# Fitting a helical minibinder to an enterococcal acetyltransferase

A protein surface that mixes charged and hydrophobic side chains poses an awkward problem. Covering its hydrocarbon releases water, but covering the charges beside it costs energy unless the binder supplies polar partners. Ribosomal protein S18-alanine N-acetyltransferase from Enterococcus presented such a surface to a minibinder of 93 residues. All structures and outcomes here came from a computational model and, though plausible, remain untested by experiment.

Target sequence: MKNKLTLRRYYKHEEPTCLYELAAASYGQSPWRLDQFADDLRGERSLYFVAELAETSSPVGFISCHQILDEVEITNLAVHPSWSRQGIAKALLATLFATVASGEQLTKVFLEVRMSNEKAQQLYLGRGFEEISRRKHYYENPAEDALIMCKILPKLP

Starting binder sequence: MKLATKNQMKNSKMFFLKQLDYLRSELLRENGGVSEEVKERFEEIYDEFEEAQDELIKKHFSKGKSDITLDEFEKLLKELLEEHEKEMEEAIQ

A model of the two together, with the target as the first chain:
Amino acid sequence: MKNKLTLRRYYKHEEPTCLYELAAASYGQSPWRLDQFADDLRGERSLYFVAELAETSSPVGFISCHQILDEVEITNLAVHPSWSRQGIAKALLATLFATVASGEQLTKVFLEVRMSNEKAQQLYLGRGFEEISRRKHYYENPAEDALIMCKILPKLP
Amino acid sequence: MKLATKNQMKNSKMFFLKQLDYLRSELLRENGGVSEEVKERFEEIYDEFEEAQDELIKKHFSKGKSDITLDEFEKLLKELLEEHEKEMEEAIQ
Repeated sequence: MKNKLTLRRYYKHEEPTCLYELAAASYGQSPWRLDQFADDLRGERSLYFVAELAETSSPVGFISCHQILDEVEITNLAVHPSWSRQGIAKALLATLFATVASGEQLTKVFLEVRMSNEKAQQLYLGRGFEEISRRKHYYENPAEDALIMCKILPKLP
Repeated sequence: MKLATKNQMKNSKMFFLKQLDYLRSELLRENGGVSEEVKERFEEIYDEFEEAQDELIKKHFSKGKSDITLDEFEKLLKELLEEHEKEMEEAIQ
């Protein structure tokens, strides 16, 4: 990475606006409204992590999930396009994996991704996710199938 | 010690419904060409799981009051999930 980043937990009391703005910039259109990000950030089983520029604390990407016990669902992964291809998405995934892994059980991490999103699919494959199924007509605007992927995390030593 | 709210219970219910749906989708993909009878059995198991979760909510949240922590409630839902996952796996044998 050319610039130093800080990866940290993003807590319930923090402002949701940057999450909405990052998602909108990354996807071209935000998948959730601002109030939906606010509600989800405050959810009991939600985990959010942000990547910030170390010098300015400016957020440049985030990842979010829901976790209950050994089950994890990634809900969003977004990196600002101006900071793409600098390993930020990989770093965010690694931070999530280190946080949700367990010493007692294997942790299952699921996600859904548009069939047309080849870049995200290759990122996930490179991070050890595997396709487990496809869901017809899962997405709207445009209507599109989803690829469902899963990674099983090893137990912590 | 904080007791679970009804909204928290409903959110956990929806999370676990999605987990069972992931398994169903995986089994259908791995076993292409399953009979309509097996597909209907999967629908029955999914509906039974949802009903069992609703009964747990009614058992532990009544008259505006909860008697269980969210952690305890979610362990019960995980046990239900595992039972219904087993039923789906057995249905394709």

At the start, binder helix 1 lay across target strands carrying Ile68, Phe110 and Ile148 among the acidic Glu71, Glu73 and Glu112. Binder helix 3 met the target loop bearing Glu44 and Arg45. Each mutant was made from, and compared with, the working design, meaning the best sequence up to that point.

## p.Ser25Lys and p.Glu74Arg

With p.Ser25Lys in helix 1 and p.Glu74Arg in helix 3, computed binding went down sharply. Binder Ser25 had only grazed target Ser133 and Arg135, while binder Glu74 had formed a salt bridge with target Arg45 and rested against target Ile68. The mutant could not be placed reliably. Both edits put positive charge near a target arginine, so repulsion was plausible, but neither could be blamed alone.

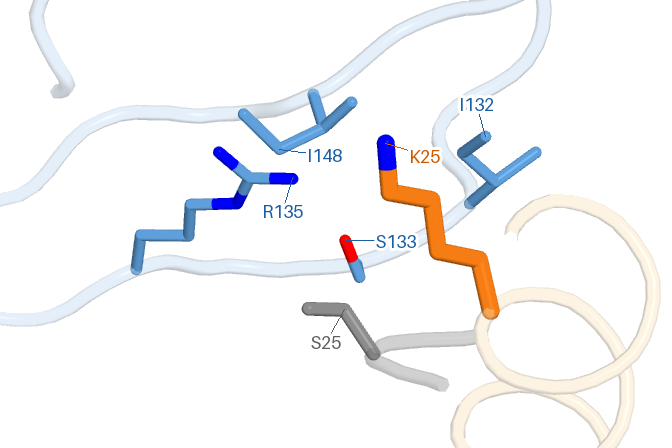
The p.Ser25Lys edit, with the old side chain in gray, the new in orange, and target Ile132, Ser133, Arg135 and Ile148 in blue. Each close-up shows one of several predicted models, with close polar atoms joined by dashes; the discussion ignores those that don't recur across predictions.

## p.Phe15Leu

The helix 1 edit p.Phe15Leu made predicted affinity rise. The phenylalanine had lain against target His66, Ile68 and Glu71; leucine kept the latter two and exchanged His66 for Phe110 as the binder shifted. Binder Asn11 now met target His66, binder Met14 reached target Tyr138, and binder Lys18 touched target Phe110, although binder Tyr22 lost its hydrogen bonds to target Glu73 and Glu112. The smaller hydrophobic side chain may have let the helix settle more comfortably on the strands. This mutant became the working design.

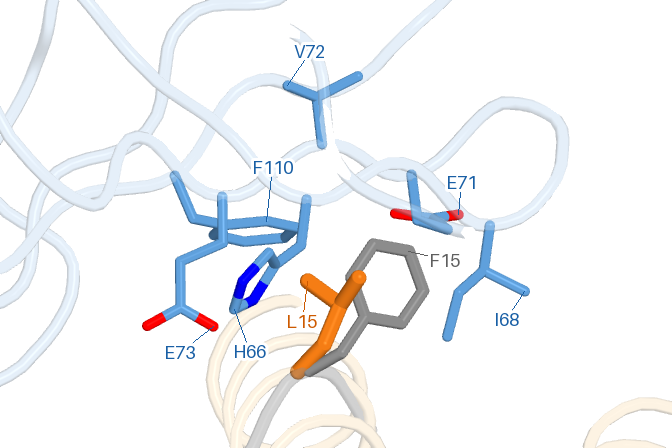
The p.Phe15Leu edit, with the old binder superposed on the new pose, beside target His66, Ile68, Glu71, Val72, Glu73 and Phe110.

## p.Ser25Ala

After p.Ser25Ala, computed binding was essentially unchanged. Serine and alanine both rested on target Ile132, which suggested that the hydroxyl group contributed little beside this hydrocarbon. The working design kept its serine.

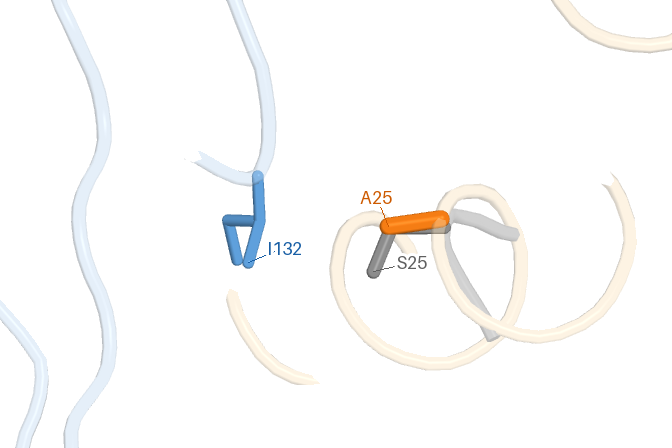
The p.Ser25Ala edit beside target Ile132.

## p.Asn11Pro and p.Glu43Arg

When p.Asn11Pro was combined with p.Glu43Arg, predicted affinity fell steeply. Binder Asn11 had touched target His66, and Glu43, in binder helix 2, had paired with target Arg135. No dependable complex emerged. Proline lacks the backbone amide hydrogen that a helix uses, and arginine reversed the charge facing Arg135, so either edit could have been responsible.

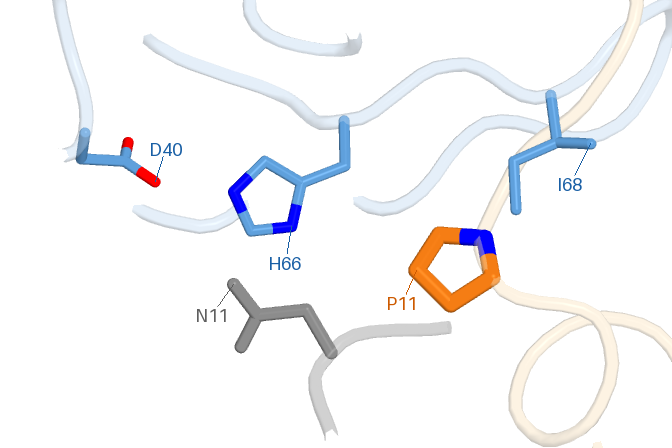
The p.Asn11Pro edit, with the mutant superposed on the earlier pose, near target Asp40, His66 and Ile68.

## p.Asp21Glu

Lengthening a helix 1 side chain through p.Asp21Glu sent computed binding down. Both acids touched target Ser133 and formed a salt bridge with target Arg135, but only aspartate hydrogen-bonded to Ser133. Binder Glu43 also lost its bridge to Arg135, and binder Asp71 came near the like charge of target Glu44. The extra methylene apparently disturbed more than was recovered when binder Tyr46 hydrogen-bonded to Arg135 and binder Tyr22 reached target Ile132.

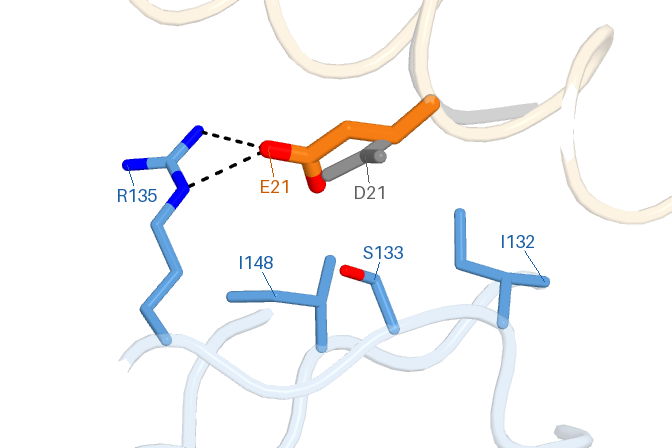
The p.Asp21Glu edit among target Ile132, Ser133, Arg135 and Ile148.

## p.Ser25Asn and p.Glu43Phe

The pair p.Ser25Asn and p.Glu43Phe produced a large fall in predicted affinity. Binder Ser25 had sat against target Ile132, and binder Glu43 had bridged to target Arg135. The mutant's position on the target was uncertain. Phenylalanine could not supply the lost charge, and asparagine may have suited the isoleucine poorly, but their effects were not separated.

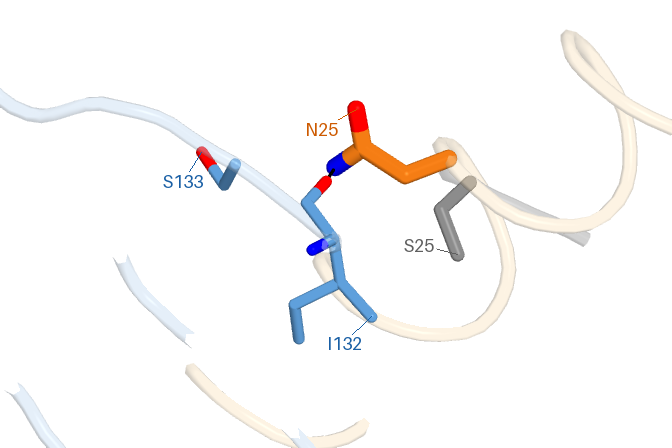
The p.Ser25Asn edit beside target Ile132 and Ser133.

## p.Leu70Phe and p.Glu74Ala

Helix 3 received p.Leu70Phe and p.Glu74Ala together, and computed binding went far down. Phenylalanine preserved the leucine's contact with target Arg45 and also reached target Ile68. Alanine, however, kept neither the glutamate's salt bridge to Arg45 nor its contact with Ile68. Binder Gln19 and Tyr22 gained contacts with target Lys108 and Ile132, respectively. Added packing seemingly failed to replace the ion pair, although the aromatic ring might have carried its own cost.

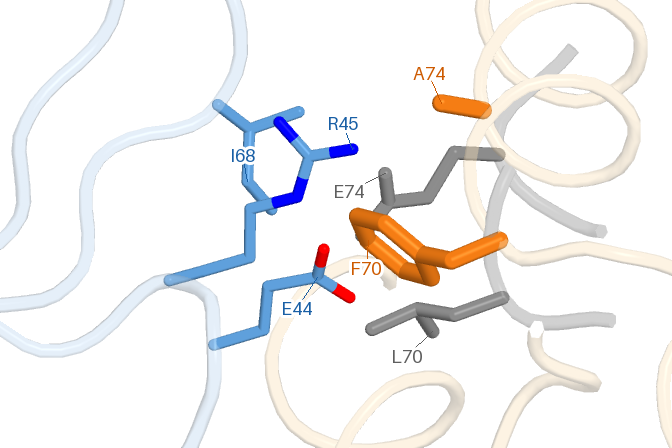
The p.Leu70Phe and p.Glu74Ala edits with target Glu44, Arg45 and Ile68.

## p.Glu74Met

Made alone, p.Glu74Met caused predicted affinity to fall sharply. Methionine still lay against target Ile68 but could not form the salt bridge with target Arg45. Elsewhere, binder Gln19 gained hydrogen bonds to target Glu71 and Lys108, while binder Lys18 lost its packing against target Glu73. Because the Ile68 contact survived, this mutant pointed to the carboxylate as the valuable part of binder Glu74.

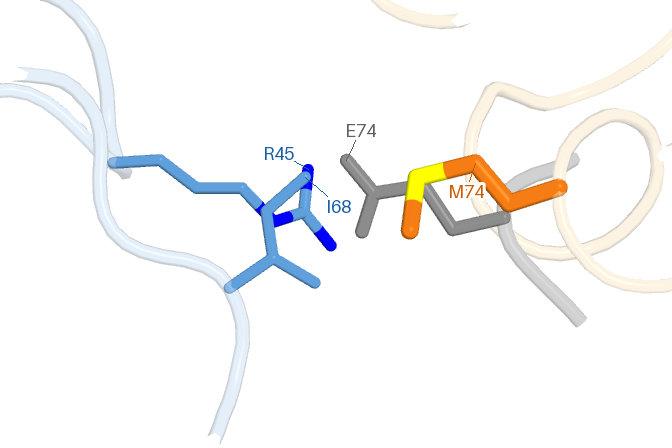
The p.Glu74Met edit beside target Arg45 and Ile68.

## p.Tyr46Gln and p.Glu74Asp

In the mutant carrying p.Tyr46Gln and p.Glu74Asp, computed binding went down greatly. Aspartate retained both the bridge to target Arg45 and the contact with target Ile68. In helix 2, glutamine gave up the tyrosine's contact with target Arg135, and binder Glu43 lost its bridge to that arginine. Binder Asp71 also approached the like-charged target Glu44. A looser hold on Arg135 was one possible cause, and the shorter reach of aspartate was another.

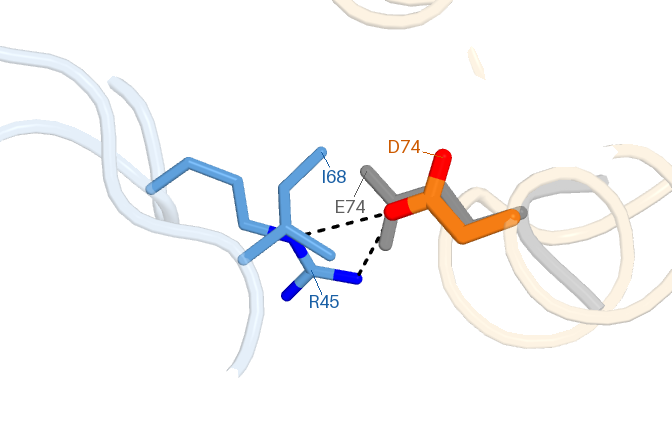
The p.Glu74Asp edit beside target Arg45 and Ile68.

## p.Leu70Lys

The single edit p.Leu70Lys brought a steep fall in predicted affinity. Binder Leu70 had leaned on target Arg45, and with lysine there the model found no trustworthy arrangement. An arginine offers methylene groups and a flat face for nonpolar packing, but a positive neighbor was probably repelled by its charge.

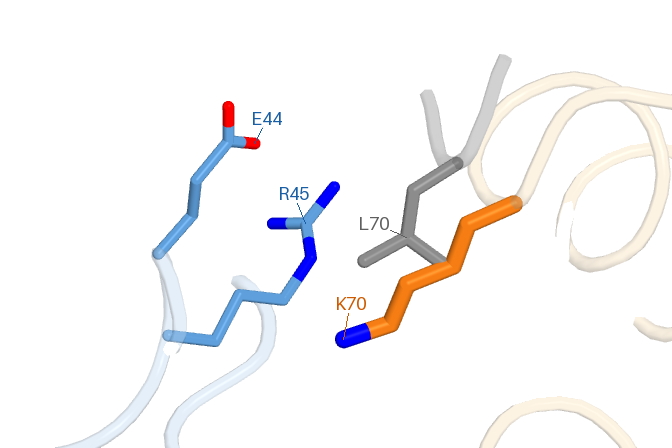
The p.Leu70Lys edit near target Glu44 and Arg45.

## p.Gln19Asn

Shortening a helix 1 side chain through p.Gln19Asn sent computed binding down. Glutamine had touched target Glu71 and Phe110; asparagine kept those contacts and added hydrogen bonds to target Glu71 and Lys108. The contacts did not explain the loss, a reminder that extra hydrogen bonds need not improve an interface.

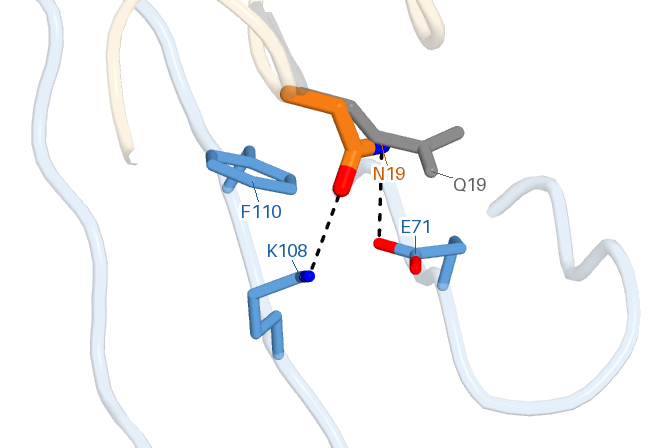
The p.Gln19Asn edit among target Glu71, Lys108 and Phe110.

## p.Tyr22Ile and p.Leu70Arg

With p.Tyr22Ile and p.Leu70Arg, predicted affinity fell a long way. Binder Tyr22 had spread across target Lys108, Phe110, Cys150 and Ile152, while binder Leu70 had met target Arg45. The new contacts could not be assigned with confidence. Isoleucine may have covered the patch less well, but arginine repeated the positive charge already tried at position 70 and might alone have accounted for the result.

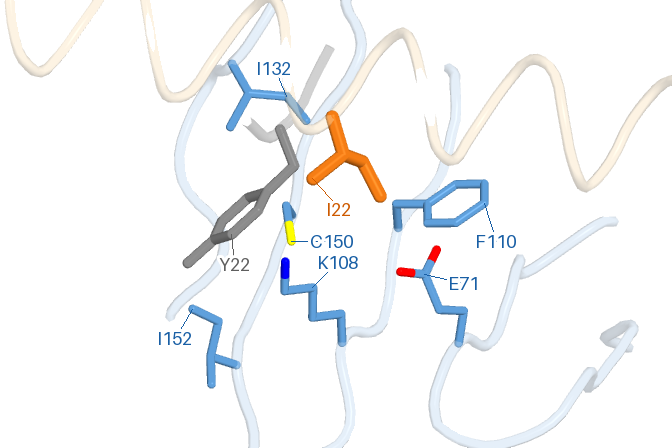
The p.Tyr22Ile edit with target Glu71, Lys108, Phe110, Ile132, Cys150 and Ile152.

## p.Arg24Gln and p.Tyr46Met

Together, p.Arg24Gln and p.Tyr46Met took computed binding down. Glutamine removed a positive charge near target Arg135, but also the hydrogen bond from binder Arg24 to the backbone of target Ile132. Methionine only brushed Arg135, where tyrosine had packed, and the salt bridge from binder Glu43 disappeared. Both mutants lacking Tyr46 thus lost this bridge, hinting that the ring helped position the target arginine, though neither isolated the effect.

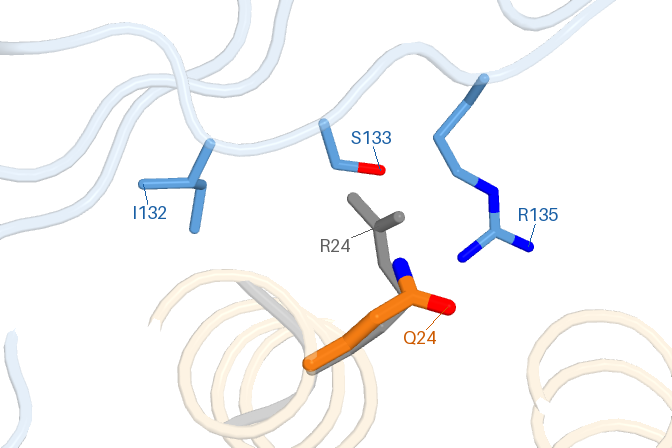
The p.Arg24Gln edit beside target Ile132, Ser133 and Arg135.

## p.Asp21Tyr

Following p.Asp21Tyr, predicted affinity fell heavily. The aspartate had hydrogen-bonded to target Ser133 and paired with target Arg135, whereas the mutant had no well-defined placement. The edit removed a charge and added a large, rigid ring, which may have been too bulky for the space.

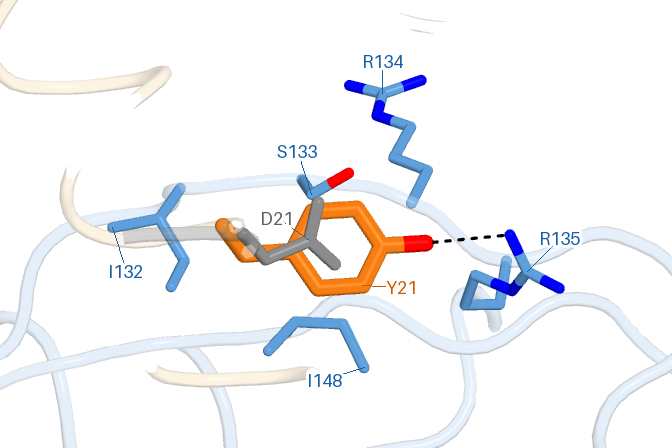
The p.Asp21Tyr edit among target Ile132, Ser133, Arg134, Arg135 and Ile148.

## p.Gln8Glu and p.Asp21Leu

Helix 1 received p.Gln8Glu and p.Asp21Leu together, and computed binding went up. Binder Gln8 had scarcely reached target Glu44; glutamate hydrogen-bonded to its backbone, despite their like charges. Leucine gave up the aspartate's hydrogen bond and salt bridge and nestled against target Ser133, Arg135 and Ile148. Binder Leu15 gained contact with target Val72 and binder Leu70 with target Glu44, while binder Met14 left target Tyr138.

A medium-sized hydrophobic residue may have fitted position 21 better than glutamate or tyrosine had, but the gain could be credited only to the pair. Both edits joined p.Phe15Leu in the working design.

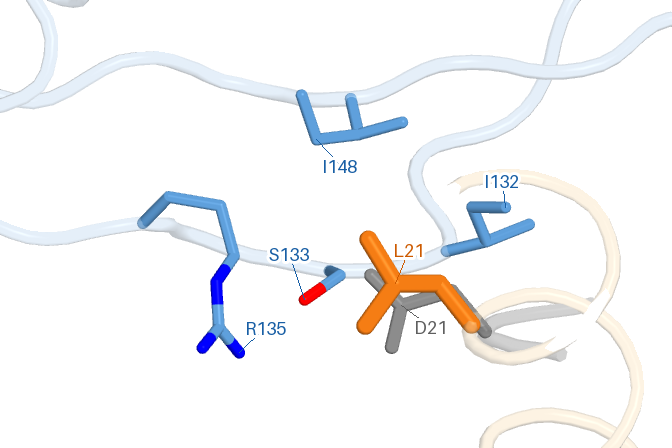
The p.Asp21Leu edit among target Ile132, Ser133, Arg135 and Ile148.

## p.Ser25Phe and p.Glu74Gln

Combining p.Ser25Phe with p.Glu74Gln made predicted affinity fall. Phenylalanine kept the serine's contact with target Ile132 and extended to target Glu130, which also paired with binder Arg29. Glutamine stayed against target Ile68 but offered target Arg45 a hydrogen bond in place of a salt bridge. Binder Leu15 and Phe16 lost contact with target Val72 and Ile68, respectively. The result was consistent with a preference for negative charge at position 74, although the phenylalanine could have contributed.

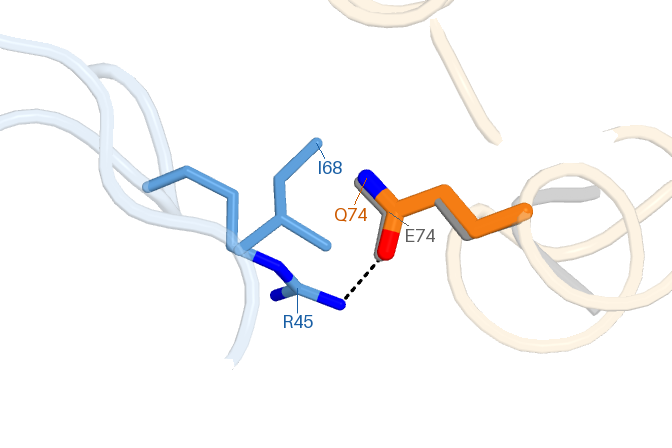
The p.Glu74Gln edit beside target Arg45 and Ile68.

## p.Glu43Gln

When p.Glu43Gln replaced an acid with its amide, computed binding went down. The salt bridge to target Arg135 vanished, and glutamine found no lasting partner on the target. Binder Leu21 also lost contact with target Arg135 and Ile148, although binder Met14 regained target Tyr138. The glutamate may therefore have both attracted the arginine and held it where leucine could pack.

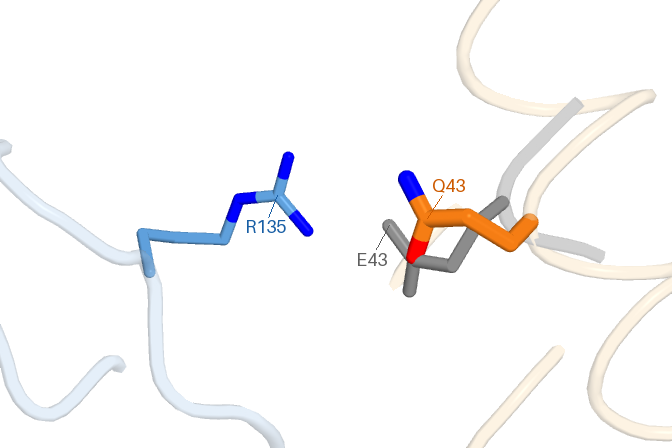
The p.Glu43Gln edit beside target Arg135.

## The design with p.Gln8Glu, p.Phe15Leu and p.Asp21Leu

The best design overall carried p.Gln8Glu, p.Phe15Leu and p.Asp21Leu. Its predicted affinity had risen far above that of the starting binder, and its interface was modelled with confidence.

Final binder sequence: MKLATKNEMKNSKMLFLKQLLYLRSELLRENGGVSEEVKERFEEIYDEFEEAQDELIKKHFSKGKSDITLDEFEKLLKELLEEHEKEMEEAIQ

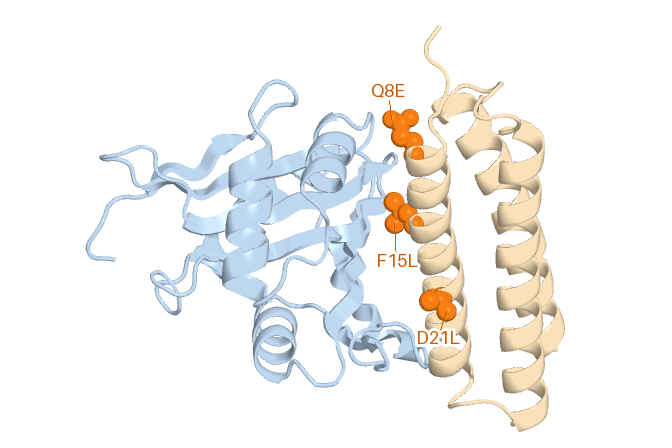
The whole final complex, with the target in pale blue, the binder in pale orange and the side chains that differ from the start as orange spheres.

## What the target asked of a binder

Along binder helix 1, the predictions favored moderately sized hydrophobic side chains: Leu15 against target Ile68, Val72 and Phe110, and Leu21 against target Ser133, Arg135 and Ile148. Leu21 was tested only together with binder Glu8, which reached the backbone of target Glu44. Binder Lys18 paired with target Glu73 and Glu112, and binder Tyr22 covered the patch around target Phe110, although neither was edited alone. Binder position 25 accepted serine or alanine.

Around the target's arginines, the predictions favored an acid accompanied by a packing residue. Binder Glu74, Asp71 and Leu70 served target Arg45, while binder Glu43 and Tyr46 served target Arg135. Single edits argued against removing the charge at binder positions 43 or 74, placing lysine at 70, shortening Gln19, or putting glutamate or tyrosine at 21. Proline within helix 1 and arginine in place of either acid were suspect, though seen only in paired edits. Overall, computed binding was best when compact hydrophobic side chains covered the strands and both target arginines kept an acidic partner.